A nanobody against an Asp23/Gls24 family envelope stress response protein

The nanobody covered a largely helical surface, with an adjoining strand and loops, on an Asp23/Gls24 family envelope stress response protein from Eubacteriales. The effects described here, structures and outcomes alike, are model predictions, plausible but never measured.

Target: MTILKETELGDISLSNIMFAQVISECFKSEICSGRVFPATKKGRQIGNDQKYSISEFAGHIETEKSFDGESVDLAFSVIVKFGTSIRSLTDALGDDIANQLEKKLGQKPRQIVIRITGVKSRQIARRNLEVIKRYAAH

Starting nanobody: QVQLVESGGGLVQPGGSLRLSCAASRSVFSGASTGWYRQAPGKERESVASHYKDGSTYYADSVKGRFTISRDNAKNTVYLQMNSLKPEDTAVYYCTTYNLSLVEESWGQGTQVTVSS

Numbering is sequential along each chain, not by an antibody scheme. Initially the nanobody's Tyr37 and CDR3 covered the target's Leu14, with Ser33 and Tyr98 against target Met18. Its Ser47, Ser50 and Tyr52 hydrogen-bonded to target Gln21, and CDR2 surrounded target Lys104. Each step mutated the template, the best nanobody so far.

Step 1. p.Ser56Asp/p.Tyr58His was predicted to destabilize the complex. In CDR2, Ser56 had hydrogen-bonded to target Lys104 and Tyr58 had rested against target Gln21. The variant could not be placed reliably, so whether aspartate paired with the lysine was unknown.

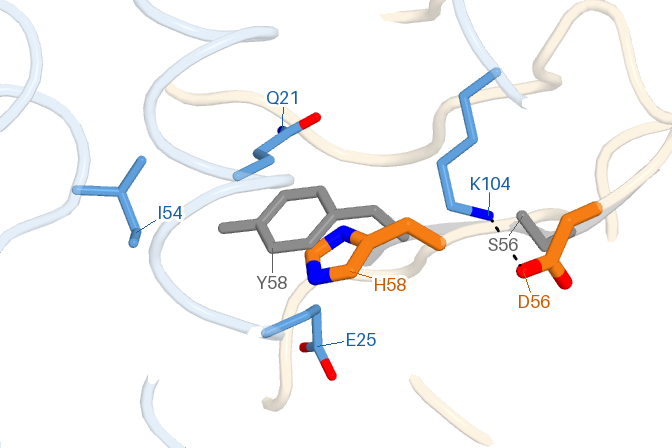
p.Ser56Asp/p.Tyr58His near target Gln21, Glu25, Ile54 and Lys104, with old side chains gray, new ones orange and target residues blue. The close-ups each come from a single predicted structure, whose polar contacts are dashed; some don't hold up in repeat predictions, and the text doesn't count them.

Step 2. p.Asp54Trp/p.Glu105Val was computed to be strongly unfavorable. It removed two carboxylates: CDR2 Asp54 had formed a salt bridge with target Lys104, and CDR3 Glu105 a hydrogen bond to the target's Leu14 backbone. Neither replacement can do this, although no dependable pose emerged to test that explanation.

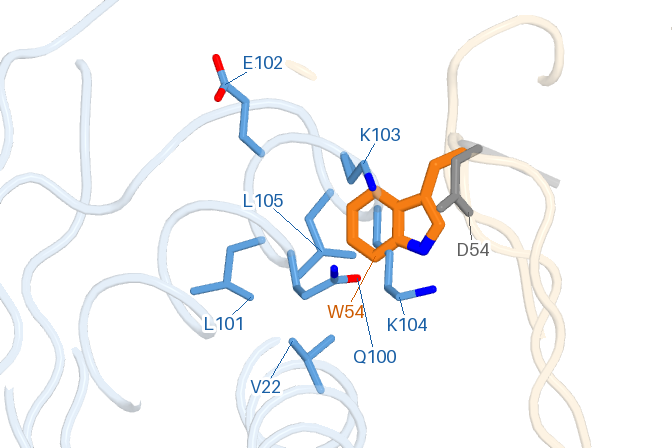
p.Asp54Trp, overlaid on the template's pose, near target Lys103, Lys104 and Leu105.

Step 3. With p.Thr34Ser/p.Lys53Ser, the nanobody was predicted to bind more weakly. Position 34, in CDR1, only grazed target Met18 either way. Ser53, in CDR2, kept the main-chain bond to target Lys104 and traded lysine's packing for hydrogen bonds to the target's Lys103 and Lys104 backbone. Framework Glu44 also reached target Lys5. These contacts did not clearly explain the decline.

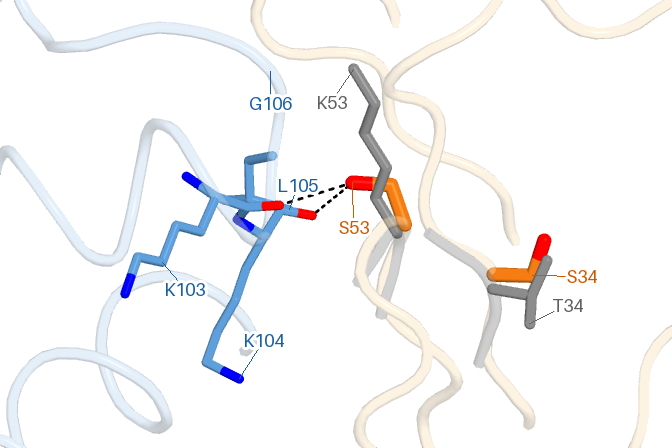
p.Thr34Ser/p.Lys53Ser with target residues Lys103 to Gly106.

Step 4. p.Tyr58Asn/p.Thr96Trp was predicted to be harmful. It took the ring away from target Gln21 and put a bulky indole where CDR3 Thr96 had touched target Leu14. Lost packing or crowding could have been responsible, but the binding mode was uncertain.

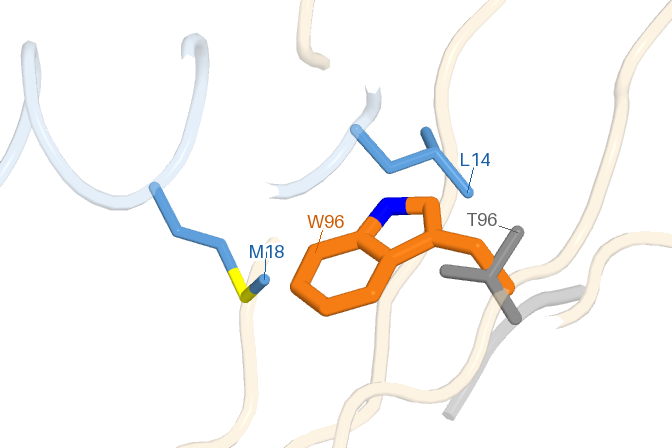
p.Thr96Trp beside target Leu14 and Met18.

Step 5. p.Tyr52Ile/p.Asp54Phe was predicted to diminish binding sharply. CDR2 Tyr52 had hydrogen-bonded to target Gln21 while lying against target Lys104 and Leu105. The model found no convincing arrangement, perhaps because these hydrophobic replacements offered nothing polar to the glutamine or lysine.

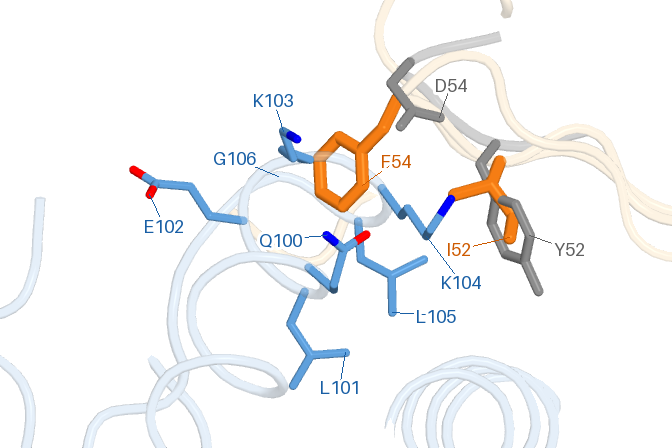
p.Tyr52Ile/p.Asp54Phe, superposed on the template's pose, near target Lys103, Lys104 and Leu105.

Step 6. p.Ser56His/p.Glu105Arg was predicted to destabilize the complex severely, leaving its geometry unresolved. Histidine may have been too large for serine's place beside target Lys104, and arginine cannot accept a hydrogen bond from the target's Leu14 backbone.

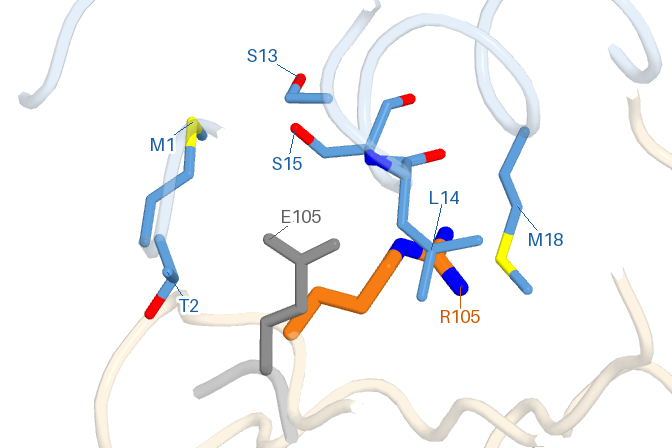
p.Glu105Arg, overlaid on the template's pose, near target Ser13, Leu14 and Ser15.

Step 7. p.Tyr52Asp/p.Val103Ala was computed to be highly unfavorable. Aspartate lacked the ring that had covered target Lys104 and Leu105, and alanine shortened a CDR3 side chain that had touched target Lys65. Lost packing was a plausible cause, though no trustworthy pose supported it.

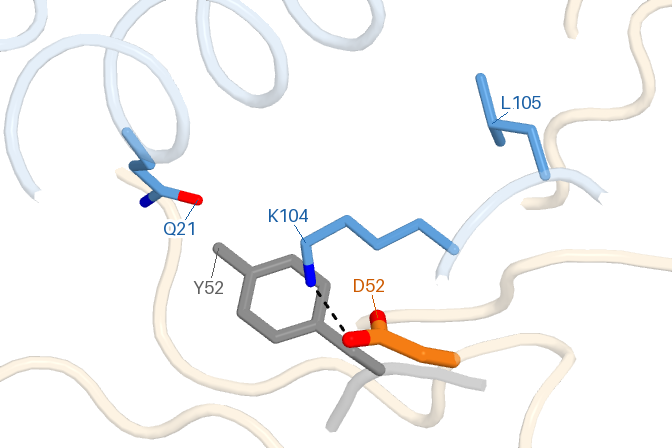
p.Tyr52Asp among target Gln21, Lys104 and Leu105.

Step 8. p.Leu100Ile/p.Ser101Thr, in CDR3, was predicted to boost binding and became the template. Ile100 kept leucine's contacts with target Phe19, Val72, Leu105 and Gln107 but lost its backbone hydrogen bonds. Thr101 hydrogen-bonded to target Gln107, which serine had only brushed. The nanobody's Tyr52, Val103 and Trp107 also gained contacts with target Met18, Val72 and Leu14, respectively, so the benefit may have been distributed.

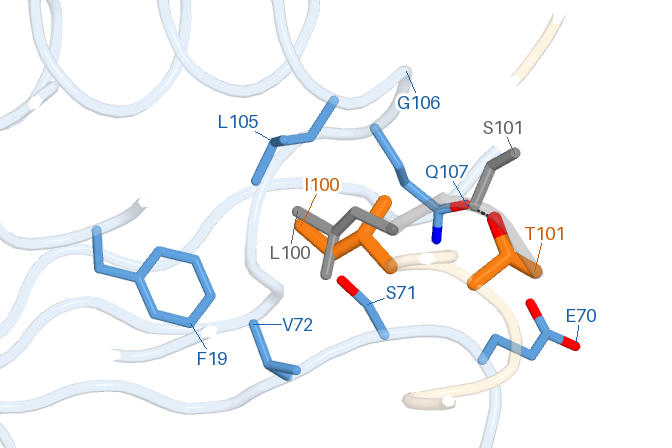
p.Leu100Ile/p.Ser101Thr near target Phe19, Val72, Leu105 and Gln107.

Step 9. p.Tyr58Phe/p.Ile100Val was predicted to diminish binding. Tyr58 had by then spanned target Gln21, Glu25 and Lys104, whereas phenylalanine touched only Gln21. The shorter Val100 gained target Gly106 but no longer reached Phe19 or Val72. The pose shifted, possibly because both side chains had lost reach.

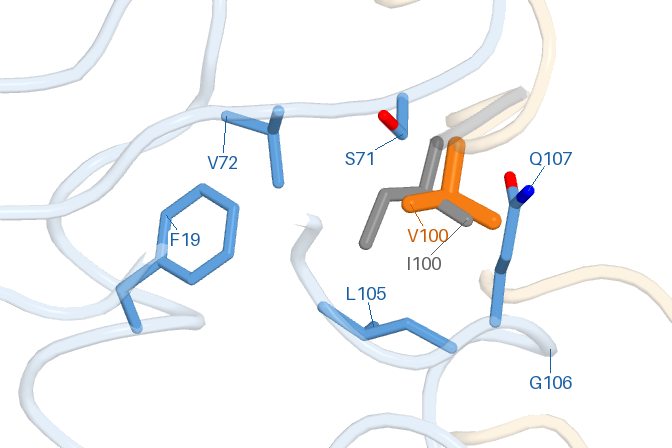
p.Ile100Val near target Phe19, Val72, Leu105 and Gln107.

Step 10. p.Ser33Asp/p.Glu104Asp was predicted to be very harmful, and the variant could not be positioned with confidence. The nanobody's Glu104 had made no stable contact, while CDR1 Ser33 had touched target Met18 and bonded to the target's Lys104 backbone. I suspected the cost of burying a charge beside methionine.

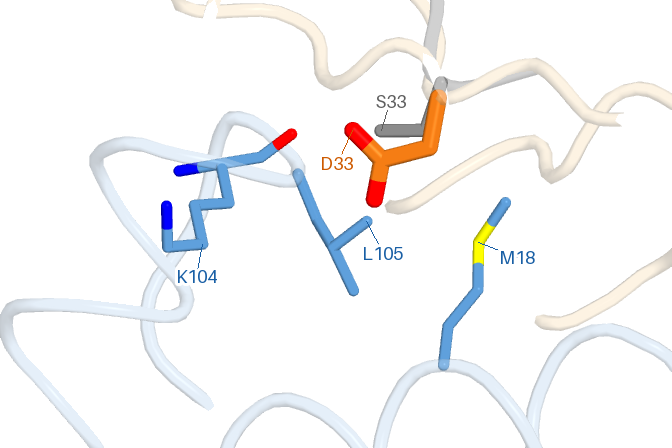
p.Ser33Asp, superposed on the template's pose, near target Met18, Lys104 and Leu105.

Step 11. The p.Ser56Thr/p.Tyr58Thr variant was predicted to bind more weakly. Thr56 preserved the hydrogen bond to target Lys104, but Thr58 scarcely reached target Gln21 and lost tyrosine's other contacts. The missing ring seemed the likelier cause.

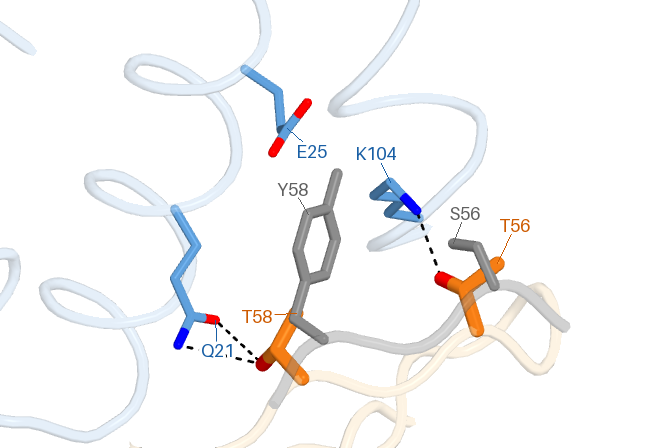
p.Ser56Thr/p.Tyr58Thr with target Gln21, Glu25 and Lys104.

Step 12. p.Asp54Glu/p.Ser56Val was predicted to destabilize the complex greatly. Neither new residue held the target, ending their predecessors' bonds to its Lys103 and Lys104. The nanobody shifted, its Ser50 and Tyr52 releasing target Gln21, while framework Glu44 met target Ser53 and Ser55, and Arg45 met target Ile12. Keeping the negative charge was apparently not enough.

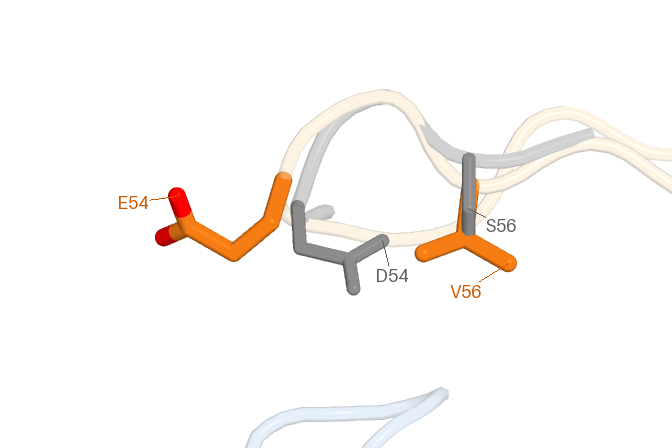
p.Asp54Glu/p.Ser56Val with the old nanobody laid onto the new pose, where no target residue is near enough to draw.

Step 13. p.Ser33Met/p.Tyr58Trp was computed to be favorable and was carried forward. Met33 gave up serine's hydrogen bond but lay against both target Met18 and Leu105, a good chemical match for a flexible, nonpolar side chain. Trp58 covered target Gln21 and Glu25, though not Lys104. These changes apparently outweighed packing lost at nanobody positions 52, 98 and 100, but their separate contributions were unknown.

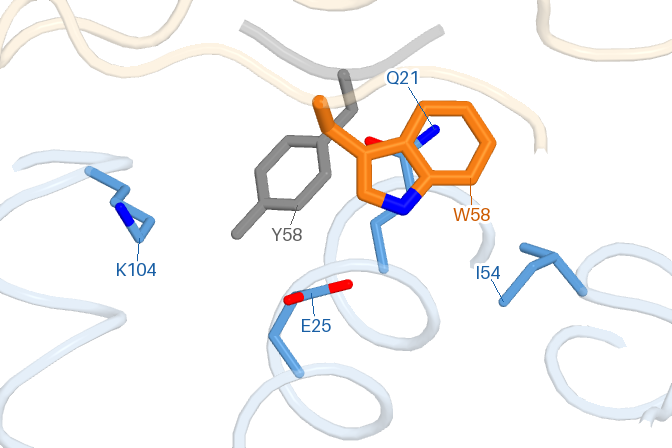
p.Tyr58Trp near target Gln21, Glu25, Ile54 and Lys104.

Step 14. p.Tyr98Ser/p.Ile100Leu was predicted to stabilize the complex and gave the next template. Ser98 retained target Leu14 but relinquished Ser15 and Met18. The restored Leu100 kept target Leu105 and Gln107, picked up Ser15, and bonded through its backbone to target Lys65. The nanobody's Lys53 gained packing against target Lys104 and Leu105, and Trp58 reached target Ile54, although Asp54 lost its salt bridge. Removing the ring may have let CDR3 settle differently.

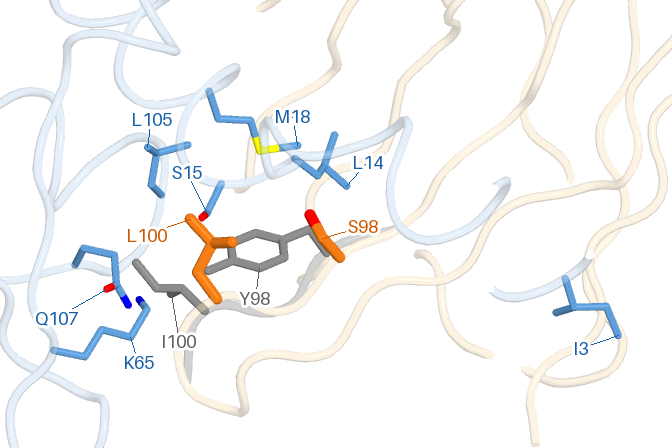
p.Tyr98Ser/p.Ile100Leu near target Leu14, Ser15, Met18, Lys65, Leu105 and Gln107.

Step 15. p.Tyr52Phe/p.Leu100Met was predicted to be harmful. Phe52 kept tyrosine's packing and added target Val22, but could not hydrogen-bond to target Gln21. Met100 reached target Phe19 and Pro109 while losing Ser15 and the bond to Lys65. The pose moved, restoring the nanobody's Asp54 salt bridge but parting Trp58 from target Glu25. The lost hydrogen bonds may have mattered more than the new contacts.

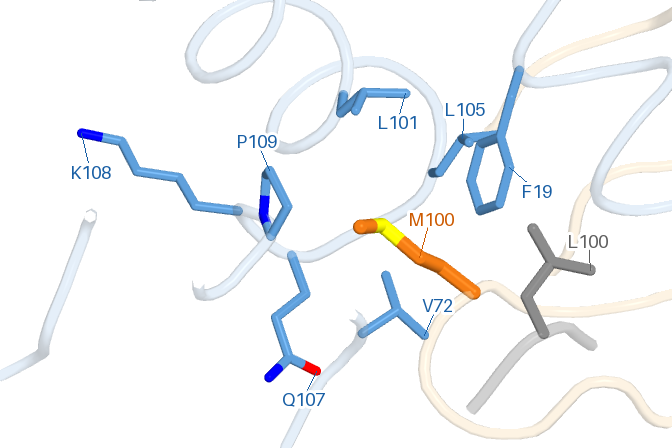
p.Leu100Met near target Phe19, Leu105, Gln107 and Pro109.

Step 16. p.Ser56Glu/p.Leu100Trp was predicted to diminish binding drastically, and no credible pose was found. Glutamate may have been too long for serine's place at target Lys104, or tryptophan too broad for leucine's beside target Leu105 and Gln107.

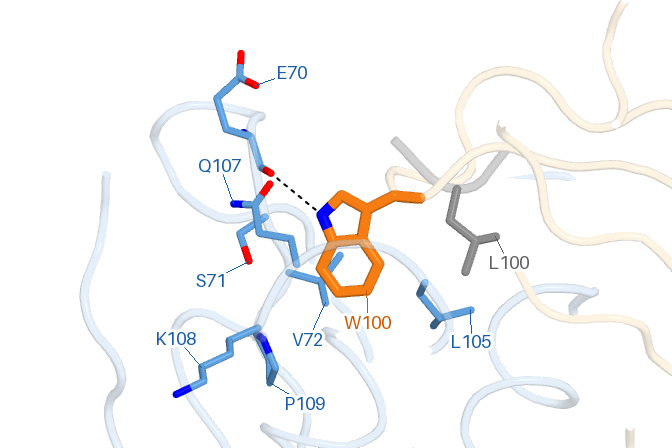
p.Leu100Trp near target Val72, Leu105, Gln107 and Pro109.

Step 17. p.Asp54Glu/p.Ser56Asp was computed to be strongly unfavorable. Asp54 had lain against target Lys103 and Lys104, with Ser56 bonded to the latter. Extra negative charge might seem suited to lysines, but the nanobody's placement became uncertain, suggesting that fit mattered more than charge.

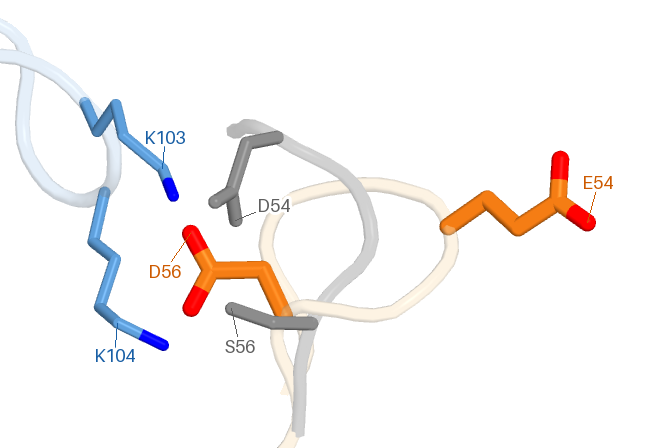
p.Asp54Glu/p.Ser56Asp, overlaid on the template's pose, beside target Lys103 and Lys104.

The best design came from step 14 and differed from the start by p.Ser33Met/p.Tyr58Trp/p.Tyr98Ser/p.Ser101Thr. It was predicted to bind far more tightly, with a confidently modelled interface, although its Lys64 lay near the like-charged target Lys28.

Final nanobody: QVQLVESGGGLVQPGGSLRLSCAASRSVFSGAMTGWYRQAPGKERESVASHYKDGSTWYADSVKGRFTISRDNAKNTVYLQMNSLKPEDTAVYYCTTSNLTLVEESWGQGTQVTVSS

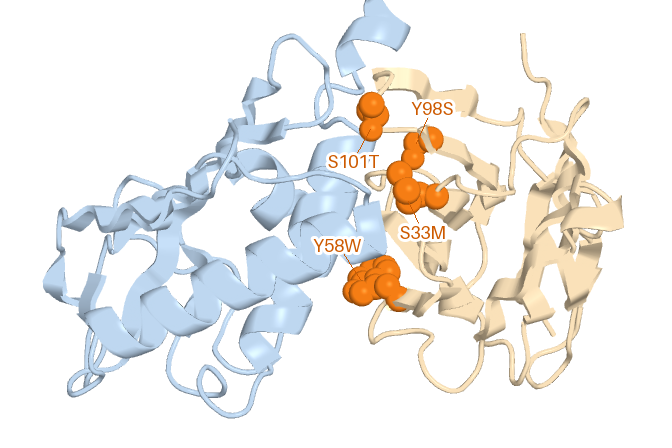
The final complex, with the target pale blue, the nanobody pale orange and side chains that differ from the start as orange spheres.

Mutations always came in pairs, so preferences at single positions remained inferences. The predictions favored nonpolar cover for the target's Leu14, Ile17, Met18 and Leu105, supplied chiefly by the nanobody's Tyr37, Met33 and Leu100, with room for a small serine at 98. For target Gln21 they favored hydroxyl partners at nanobody positions 47, 50 and 52, with tyrosine at 52 and a broad tryptophan at 58. Around target Lys103 and Lys104 they favored the original Lys53, Asp54 and Ser56, and at target Gln107, a hydrogen bond from Thr101. The changes to avoid, each seen in disfavored pairs, were replacing the nanobody's Tyr52 or Glu105, enlarging position 54, 56 or 96, shrinking 58, charging 33, and straying from leucine or isoleucine at 100.